Swapping side chains on a minibinder against a MaoC family dehydratase

The surface this binder covers is a stretch of beta sheet on a bacterial MaoC family dehydratase. Its strands display leucine, valine and tryptophan beside charged and polar side chains, and the loops around them add glutamates, arginines and an asparagine.

Target sequence: MLYFEDFTEGQVFELGTLPPLTEEEIIAFARQWDPQPFHVDPVAAKASIYGGLIASGWQTALMTMRLQVENLLNDTDAQGSPGVENIRFRKPVRAGDRLAARYTILVAEPSASRPTLGKVLGRTELVDEAGDVVYQVDGWGLIGRRPPERASQQ

Starting binder, 88 residues: SSSSSSAAKAAYRKARSKFLKLALKLKDKEQRAAAIDVAVAILAKANKDDRPETLKKFVKELEDLIELLKTAKDGDEEFLRTLREAVR

The predicted pose of the binder on its target:
Amino acid sequence: MLYFEDFTEGQVFELGTLPPLTEEEIIAFARQWDPQPFHVDPVAAKASIYGGLIASGWQTALMTMRLQVENLLNDTDAQGSPGVENIRFRKPVRAGDRLAARYTILVAEPSASRPTLGKVLGRTELVDEAGDVVYQVDGWGLIGRRPPERASQQ
Amino acid sequence: SSSSSSAAKAAYRKARSKFLKLALKLKDKEQRAAAIDVAVAILAKANKDDRPETLKKFVKELEDLIELLKTAKDGDEEFLRTLREAVR
Repeated sequence: MLYFEDFTEGQVFELGTLPPLTEEEIIAFARQWDPQPFHVDPVAAKASIYGGLIASGWQTALMTMRLQVENLLNDTDAQGSPGVENIRFRKPVRAGDRLAARYTILVAEPSASRPTLGKVLGRTELVDEAGDVVYQVDGWGLIGRRPPERASQQ
Repeated sequence: SSSSSSAAKAAYRKARSKFLKLALKLKDKEQRAAAIDVAVAILAKANKDDRPETLKKFVKELEDLIELLKTAKDGDEEFLRTLREAVR
């Protein structure tokens, strides 16, 4: 179990790789949540400025969040997030792309309003094989502080 | 030399933290986002090259930007452009 005190500003966590998306998975997600033509229709996507089918940015954001939960947050005393900022979909994501996520601690400070919590600002980035950032978001996380040691015997 | 390396790293981390904490007080969303981009870009460069002379250059860059932050006003396009150029 990691607590707030276990995080250091400048620390980088490698969160692993996304399973590569198939075109079927791209279309299925977009039909439900983001049914723009270039996300659901390969013919329309071919004719678009993207030249082919691309995943919804929201799909890649959610898959990245899953890696962060599975490979970091579930090993921490995470208490959720008050919000995110600076979401950018910087480069199209296509079926078969090999993408890796990383998380950089930018700020770590005690919470003034919730003394048992610390606040962590981090940048989550999804990076392709060329080293280009394809997706990024900045988020505040609330993480429990280490409990005080209890006097057990004297 | 290991003493000099440790001191340069400490100074760099302190300057980066100060810059970010001041940048987070900016009310202009575009300026704040650009300032965070600067910190991330410098951090990435320092992870690749942490020689004391390199870190000292980053400290000077951060200190110069800190001084600009103190006088930045909402909608200052020149300041925003300065931040975006510093990312490069």

The binder lays helices 1 and 2 across this surface. Every structure and every effect on binding described here is computed, with nothing measured. Each candidate is made from the parent, meaning the best design so far, and compared with it. All swaps are in the binder.

1. On helix 1, L20 rests against target L106 and V107, and on helix 2, D37 forms salt bridges with target R88 and R123. Can you tell me whether L20E+D37M makes a weaker binder? Yes, a far weaker one is predicted, with no reliable placement on the target. Putting charge on a hydrophobic patch and removing the arginines' partner could each be costly.

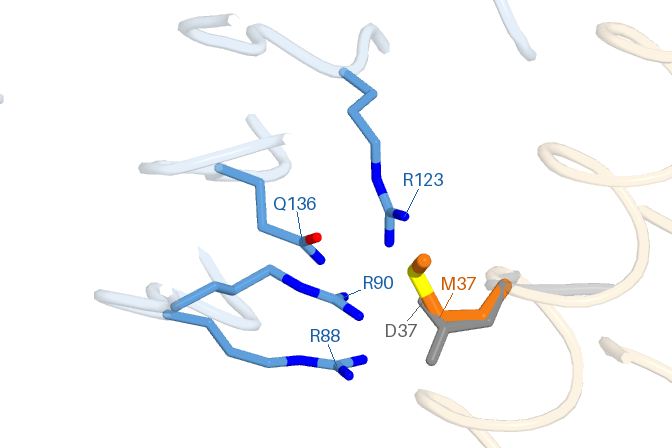
D37M laid onto the parent's pose near target R88, R90, R123 and Q136, with the old side chain gray, the new one orange and target residues blue. In every panel, a dashed line is a polar contact in that particular model; the text goes by what most predictions agree on, which may be fewer bonds.

2. Binder S17 hydrogen-bonds to target E9, while V40 sits against target L106 and R123. Would one anticipate S17L+V40I binding less well than the parent? Yes, much weaker binding is predicted, and the binder's position becomes uncertain. Leucine cannot make serine's hydrogen bond and isoleucine adds bulk, but their effects cannot be separated here.

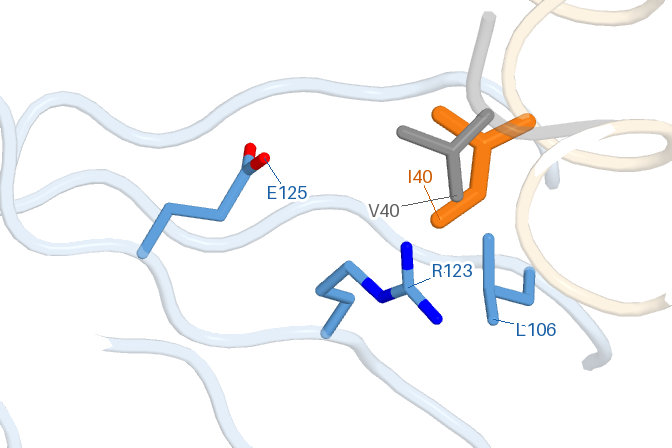
V40I beside target L106, R123 and E125.

3. On helix 2, A33 only grazes target N86 and R88. Could A33G give a tighter hold? No, the predicted hold stays similar. Glycine lies lightly against target N86 and R123, so the alanine methyl seems to contribute little.

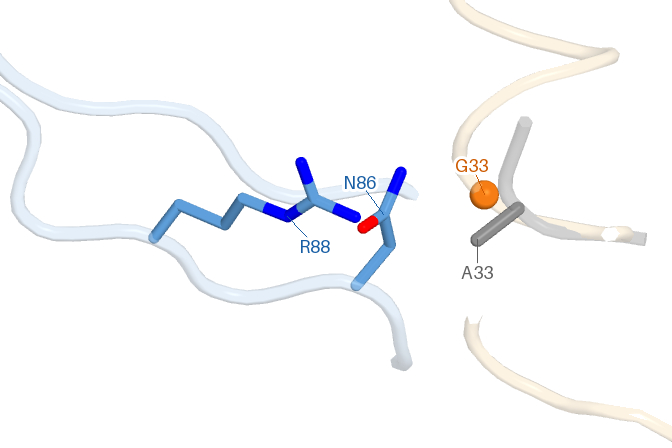
A33G near target N86 and R88.

4. Binder R16 hydrogen-bonds to the backbone of target E9, and I36 brushes target N86, L106, R123 and D138. Is there any binding benefit from R16Q+I36V? None; the pair is a large predicted liability. V36 keeps the same light contacts, but Q16 finds no lasting partner and binder L43 comes off target T104. Glutamine may be too short to reach where arginine does.

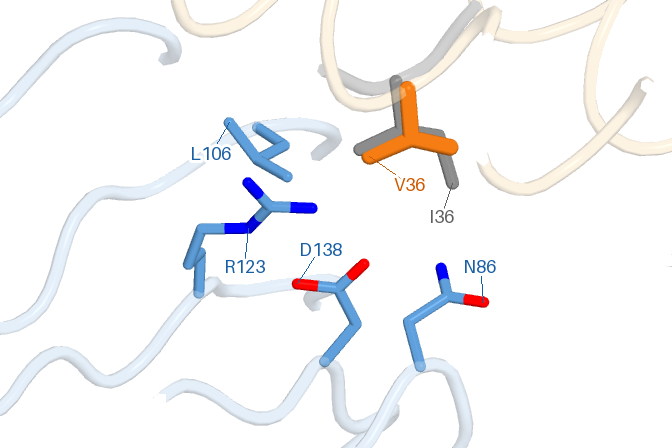
I36V among target N86, L106, R123 and D138.

5. Return to A33, at the fringe of target N86 and R88. Might A33M be expected to bind more poorly? Yes, far poorer binding is expected. Methionine does settle against target N86, so the contacts alone do not explain the loss. Perhaps a long side chain here keeps the helix from seating properly.

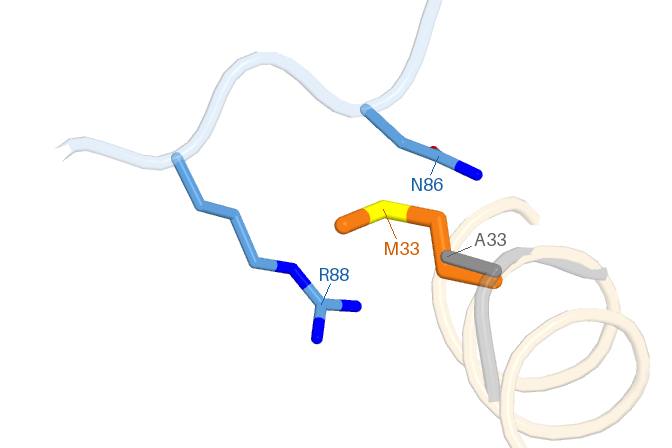
A33M next to target N86 and R88.

6. On helix 1, K21 makes glancing contact with target E9 and E109, as I36 does with target N86, L106, R123 and D138. Is K21R+I36V favorable or unfavorable? Neither; it looks neutral in the model. R21 gains a salt bridge to target E9, and V36 drifts from target N86. This casts suspicion on R16Q in candidate 4, although the new bridge could be masking a cost of valine.

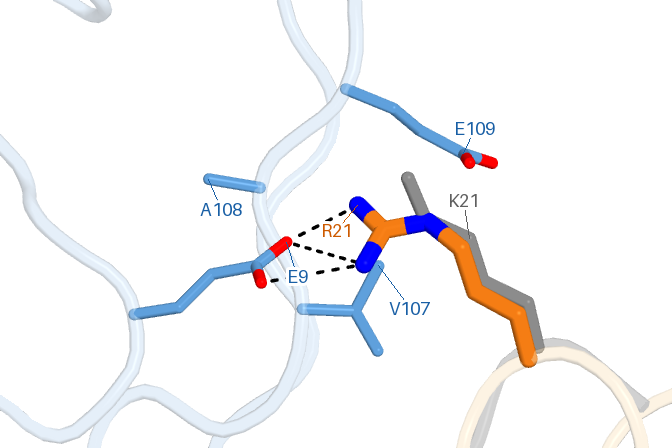
K21R with target E9, V107, A108 and E109.

7. Binder R16 reaches the backbone of target E9, and D37 pairs with target R88 and R123. Would you say R16F+D37S weakens the binder? Yes, greatly, by prediction, and no convincing complex emerges. Phenylalanine's ring cannot donate the hydrogen bond and serine lacks the negative charge, so either loss may matter.

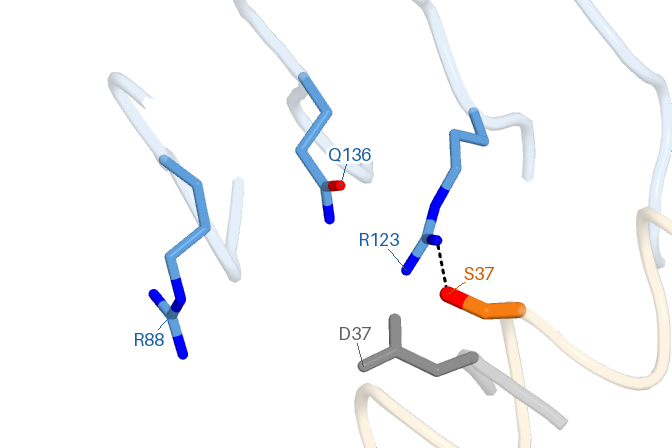
D37S facing target R88, R123 and Q136.

8. On helix 1, L24 nestles against target L121 and W140, while D37 bridges to target R88 and R123. Should we anticipate poorer binding from L24G+D37K? Yes, far poorer binding is expected. The model cannot place the binder with confidence. Glycine strips away a hydrophobic contact and may loosen the helix, and lysine probably repels the arginines.

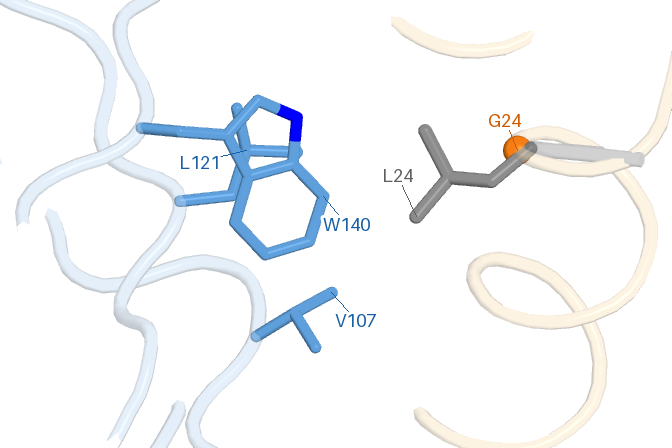
L24G laid onto the parent's pose, with target V107, L121 and W140.

9. Binder L24 covers target L121 and W140, and L43 on helix 2 lies against target G10 and T104. Could L24K+L43V tighten the hold? No, the computed hold is much looser, with no dependable bound arrangement. Lysine brings charge to a greasy surface and valine shortens the reach at 43, and both are plausible causes.

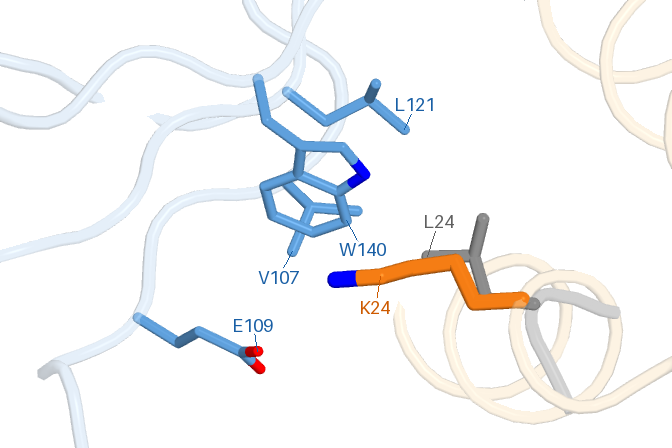
L24K laid onto the parent's pose, with target V107, E109, L121 and W140.

10. Again take L24, on target L121 and W140, and D37, paired with target R88 and R123. Any benefit from L24G+D37T? None; it is a severe predicted liability, and the docking is again uncertain. Threonine is uncharged, so repulsion from lysine is apparently not needed to explain candidate 8. Losing the original side chains may be enough.

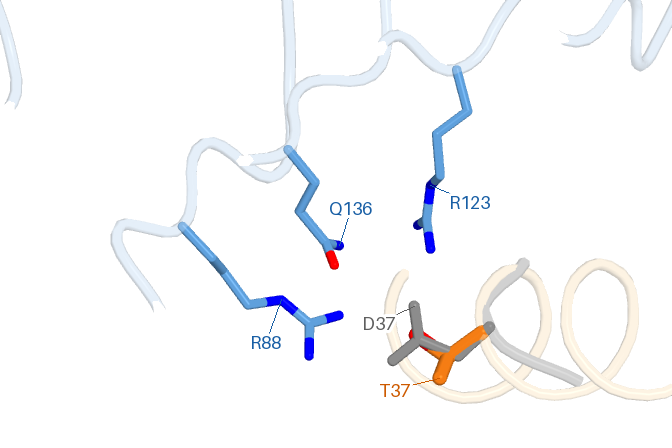
D37T laid onto the parent's pose, with target R88, R123 and Q136.

11. Binder I36 skims target N86, L106, R123 and D138, while L43 meets target G10 and T104. Might I36M+L43A bind more poorly? Yes, much poorer binding is expected, and no trustworthy complex forms. Alanine may leave a gap over the sheet, though methionine's share of the loss is unknown.

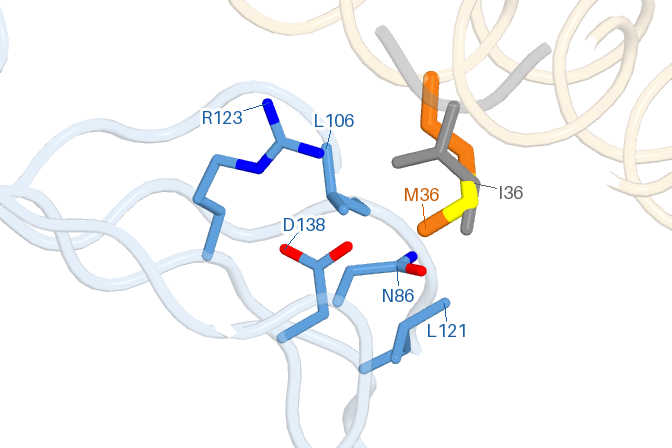
I36M among target N86, L106, L121, R123 and D138.

12. On helix 2, V40 presses on target L106 and R123. Is V40M favorable or unfavorable for binding? Neither; the prediction is about even. Methionine keeps those partners and reaches target T104, and binder I36 closes onto target D138. The added contact may be offset by the cost of ordering a flexible side chain.

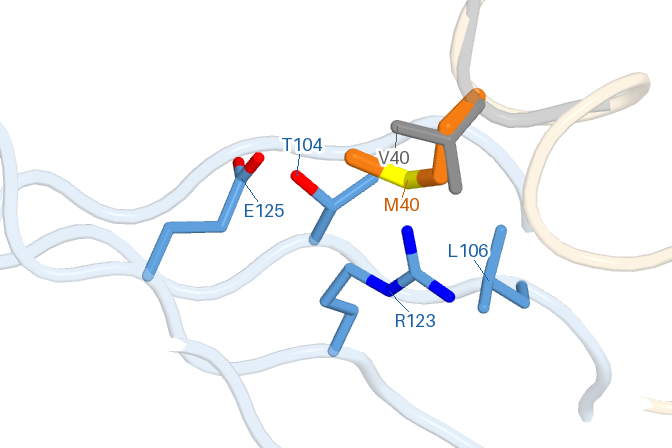
V40M with target T104, L106, R123 and E125.

13. Binder L43 rests on target G10 and T104, whereas E67 on helix 3 has no regular contact with the target. Can you tell me whether L43I+E67A makes a weaker binder? Not weaker; it is predicted to be stronger, in fact, and becomes the parent. I43 keeps leucine's partners, binder N47 gains a hydrogen bond to the backbone of target G10, and binder S17 loses its bond to target E9. Isoleucine's shape may let helix 2 seat differently, but an indirect effect of E67A cannot be excluded.

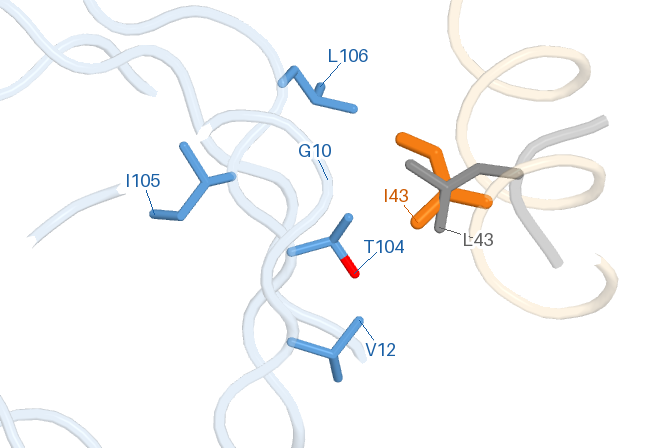
L43I over target G10, V12, T104, I105 and L106.

14. The parent now has I43 against target G10 and T104. Would one anticipate I43Q binding less well? Yes, far weaker binding is predicted. Glutamine only grazes target G10. Binder N47 loses its bond to that residue and D37 loses a salt bridge to target R90, although L24 gains packing against target W140. This spot seems to need a nonpolar side chain to keep helix 2 in place.

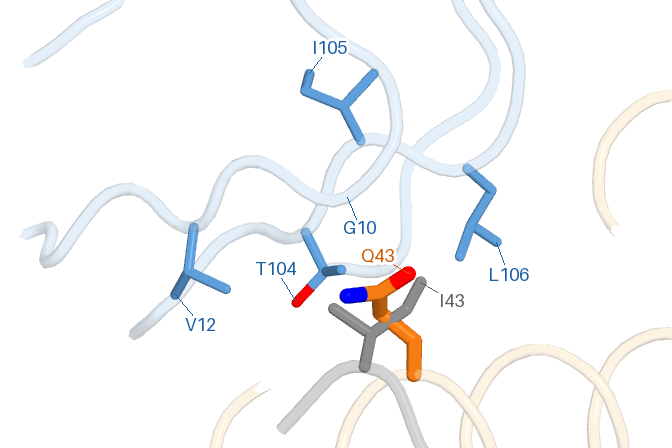
I43Q over target G10, V12, T104, I105 and L106.

15. Binder R16 still hydrogen-bonds to the backbone of target E9. Could R16L give a tighter hold? No, the modelled hold is looser. Leucine, like glutamine before it, makes no persistent contact, which suggests that this position needs both arginine's reach and its hydrogen-bond donors.

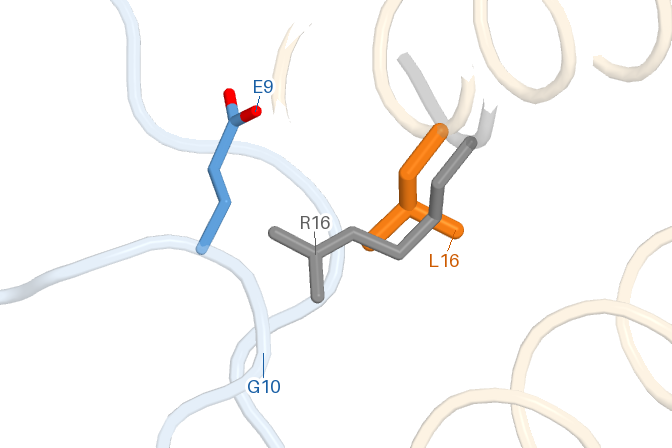
R16L near target E9 and G10.

16. Binder I36 remains in light contact with target N86, L106, R123 and D138. Any binding benefit from I36L? Yes, a predicted benefit, and this candidate becomes the parent. Leucine touches the same residues just as lightly, while binder L24 gains packing on target W140. That gain also accompanies I43Q, so the contacts are an incomplete explanation. Leucine's different branching and greater ease in a helix may help.

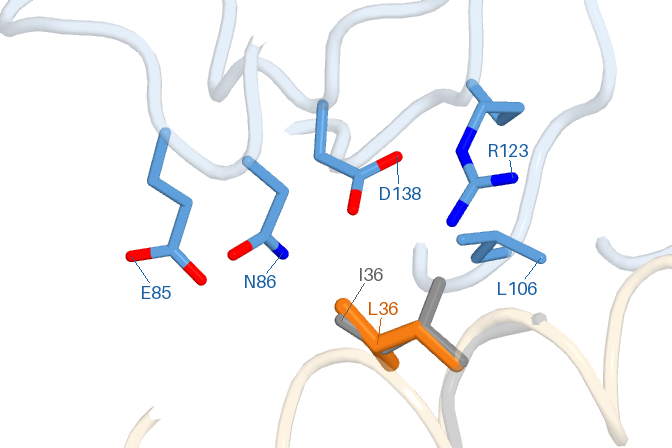
I36L among target E85, N86, L106, R123 and D138.

17. In this parent, A33 sits snugly against target N86. Might A33V be expected to bind more poorly? Yes, poorer binding is expected. Valine stays on target N86 and binder E30 gains a salt bridge to target R88, but L24 comes off target W140 and R32 loses its salt bridge to target E85. As with methionine, extra bulk here probably nudges the binder out of position.

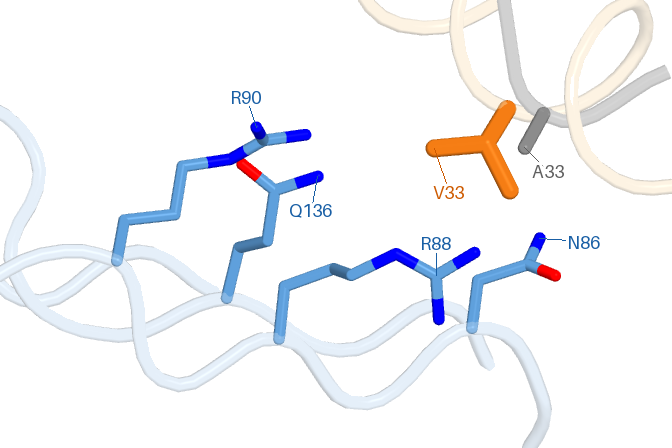
A33V with target N86, R88, R90 and Q136.

18. Binder S17 now only brushes target E9, and I43 lies on target G10 and T104. Is S17G+I43D favorable or unfavorable? Strongly unfavorable in the prediction, which yields no credible bound position. Aspartate at 43 would fit the intolerance of polarity suggested by glutamine, though glycine may also destabilize helix 1.

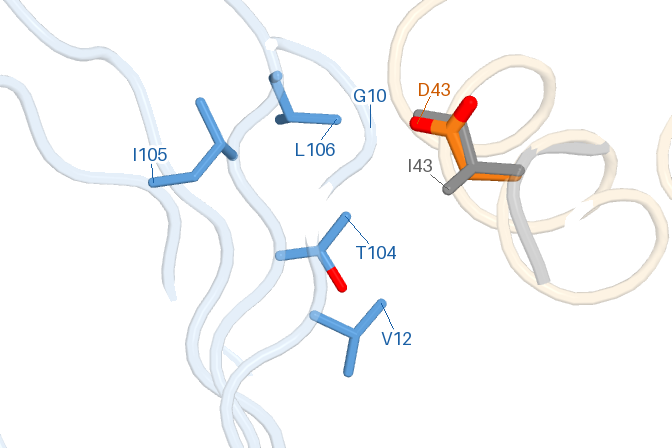
I43D over target G10, V12, T104, I105 and L106.

The best design overall is candidate 16, which carries I36L+L43I+E67A and is predicted to bind better than the starting binder.

Final sequence: SSSSSSAAKAAYRKARSKFLKLALKLKDKEQRAAALDVAVAIIAKANKDDRPETLKKFVKELEDLIALLKTAKDGDEEFLRTLREAVR

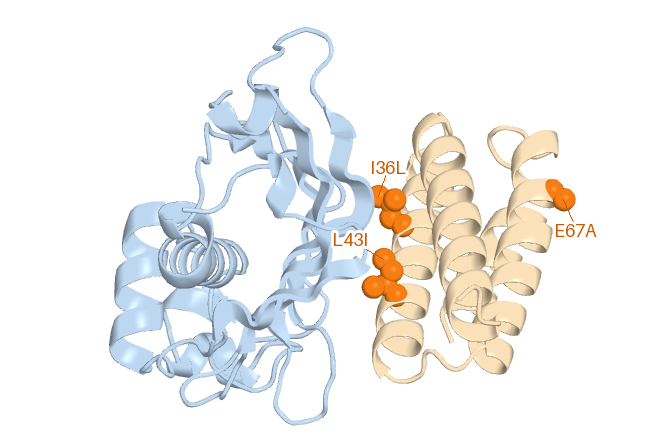
The whole final complex, with the target pale blue, the binder pale orange and the side chains that differ from the start as orange spheres.

So what does this target want from a binder? The predictions favor a helical face of aliphatic side chains over the sheet: L20 on target L106, L24 on target L121 and W140, V40 on target L106 and R123, and I43 on target G10 and T104. Leucine is preferred to isoleucine at binder position 36, and methionine is tolerated at 40.

Around that core, the favored design matches the target's polar groups. Binder R16 and N47 hydrogen-bond to the backbone of target E9 and G10 respectively, and R32 pairs with target E85. Binder D37 bridges to target R90 and R123 and hydrogen-bonds to target Q136. Single swaps support the roles of R16 and I43, whereas the case for L20, L24 and D37 rests on their contacts and on paired swaps.

The predictions argue against a polar side chain at binder position 43, anything larger than alanine at 33, and giving up arginine at 16. Less directly, they disfavor charge or glycine in the leucine patch of helix 1 and loss of the acid at 37. An added contact alone brings no assured gain in predicted binding, so judge each swap by what happens across the whole interface.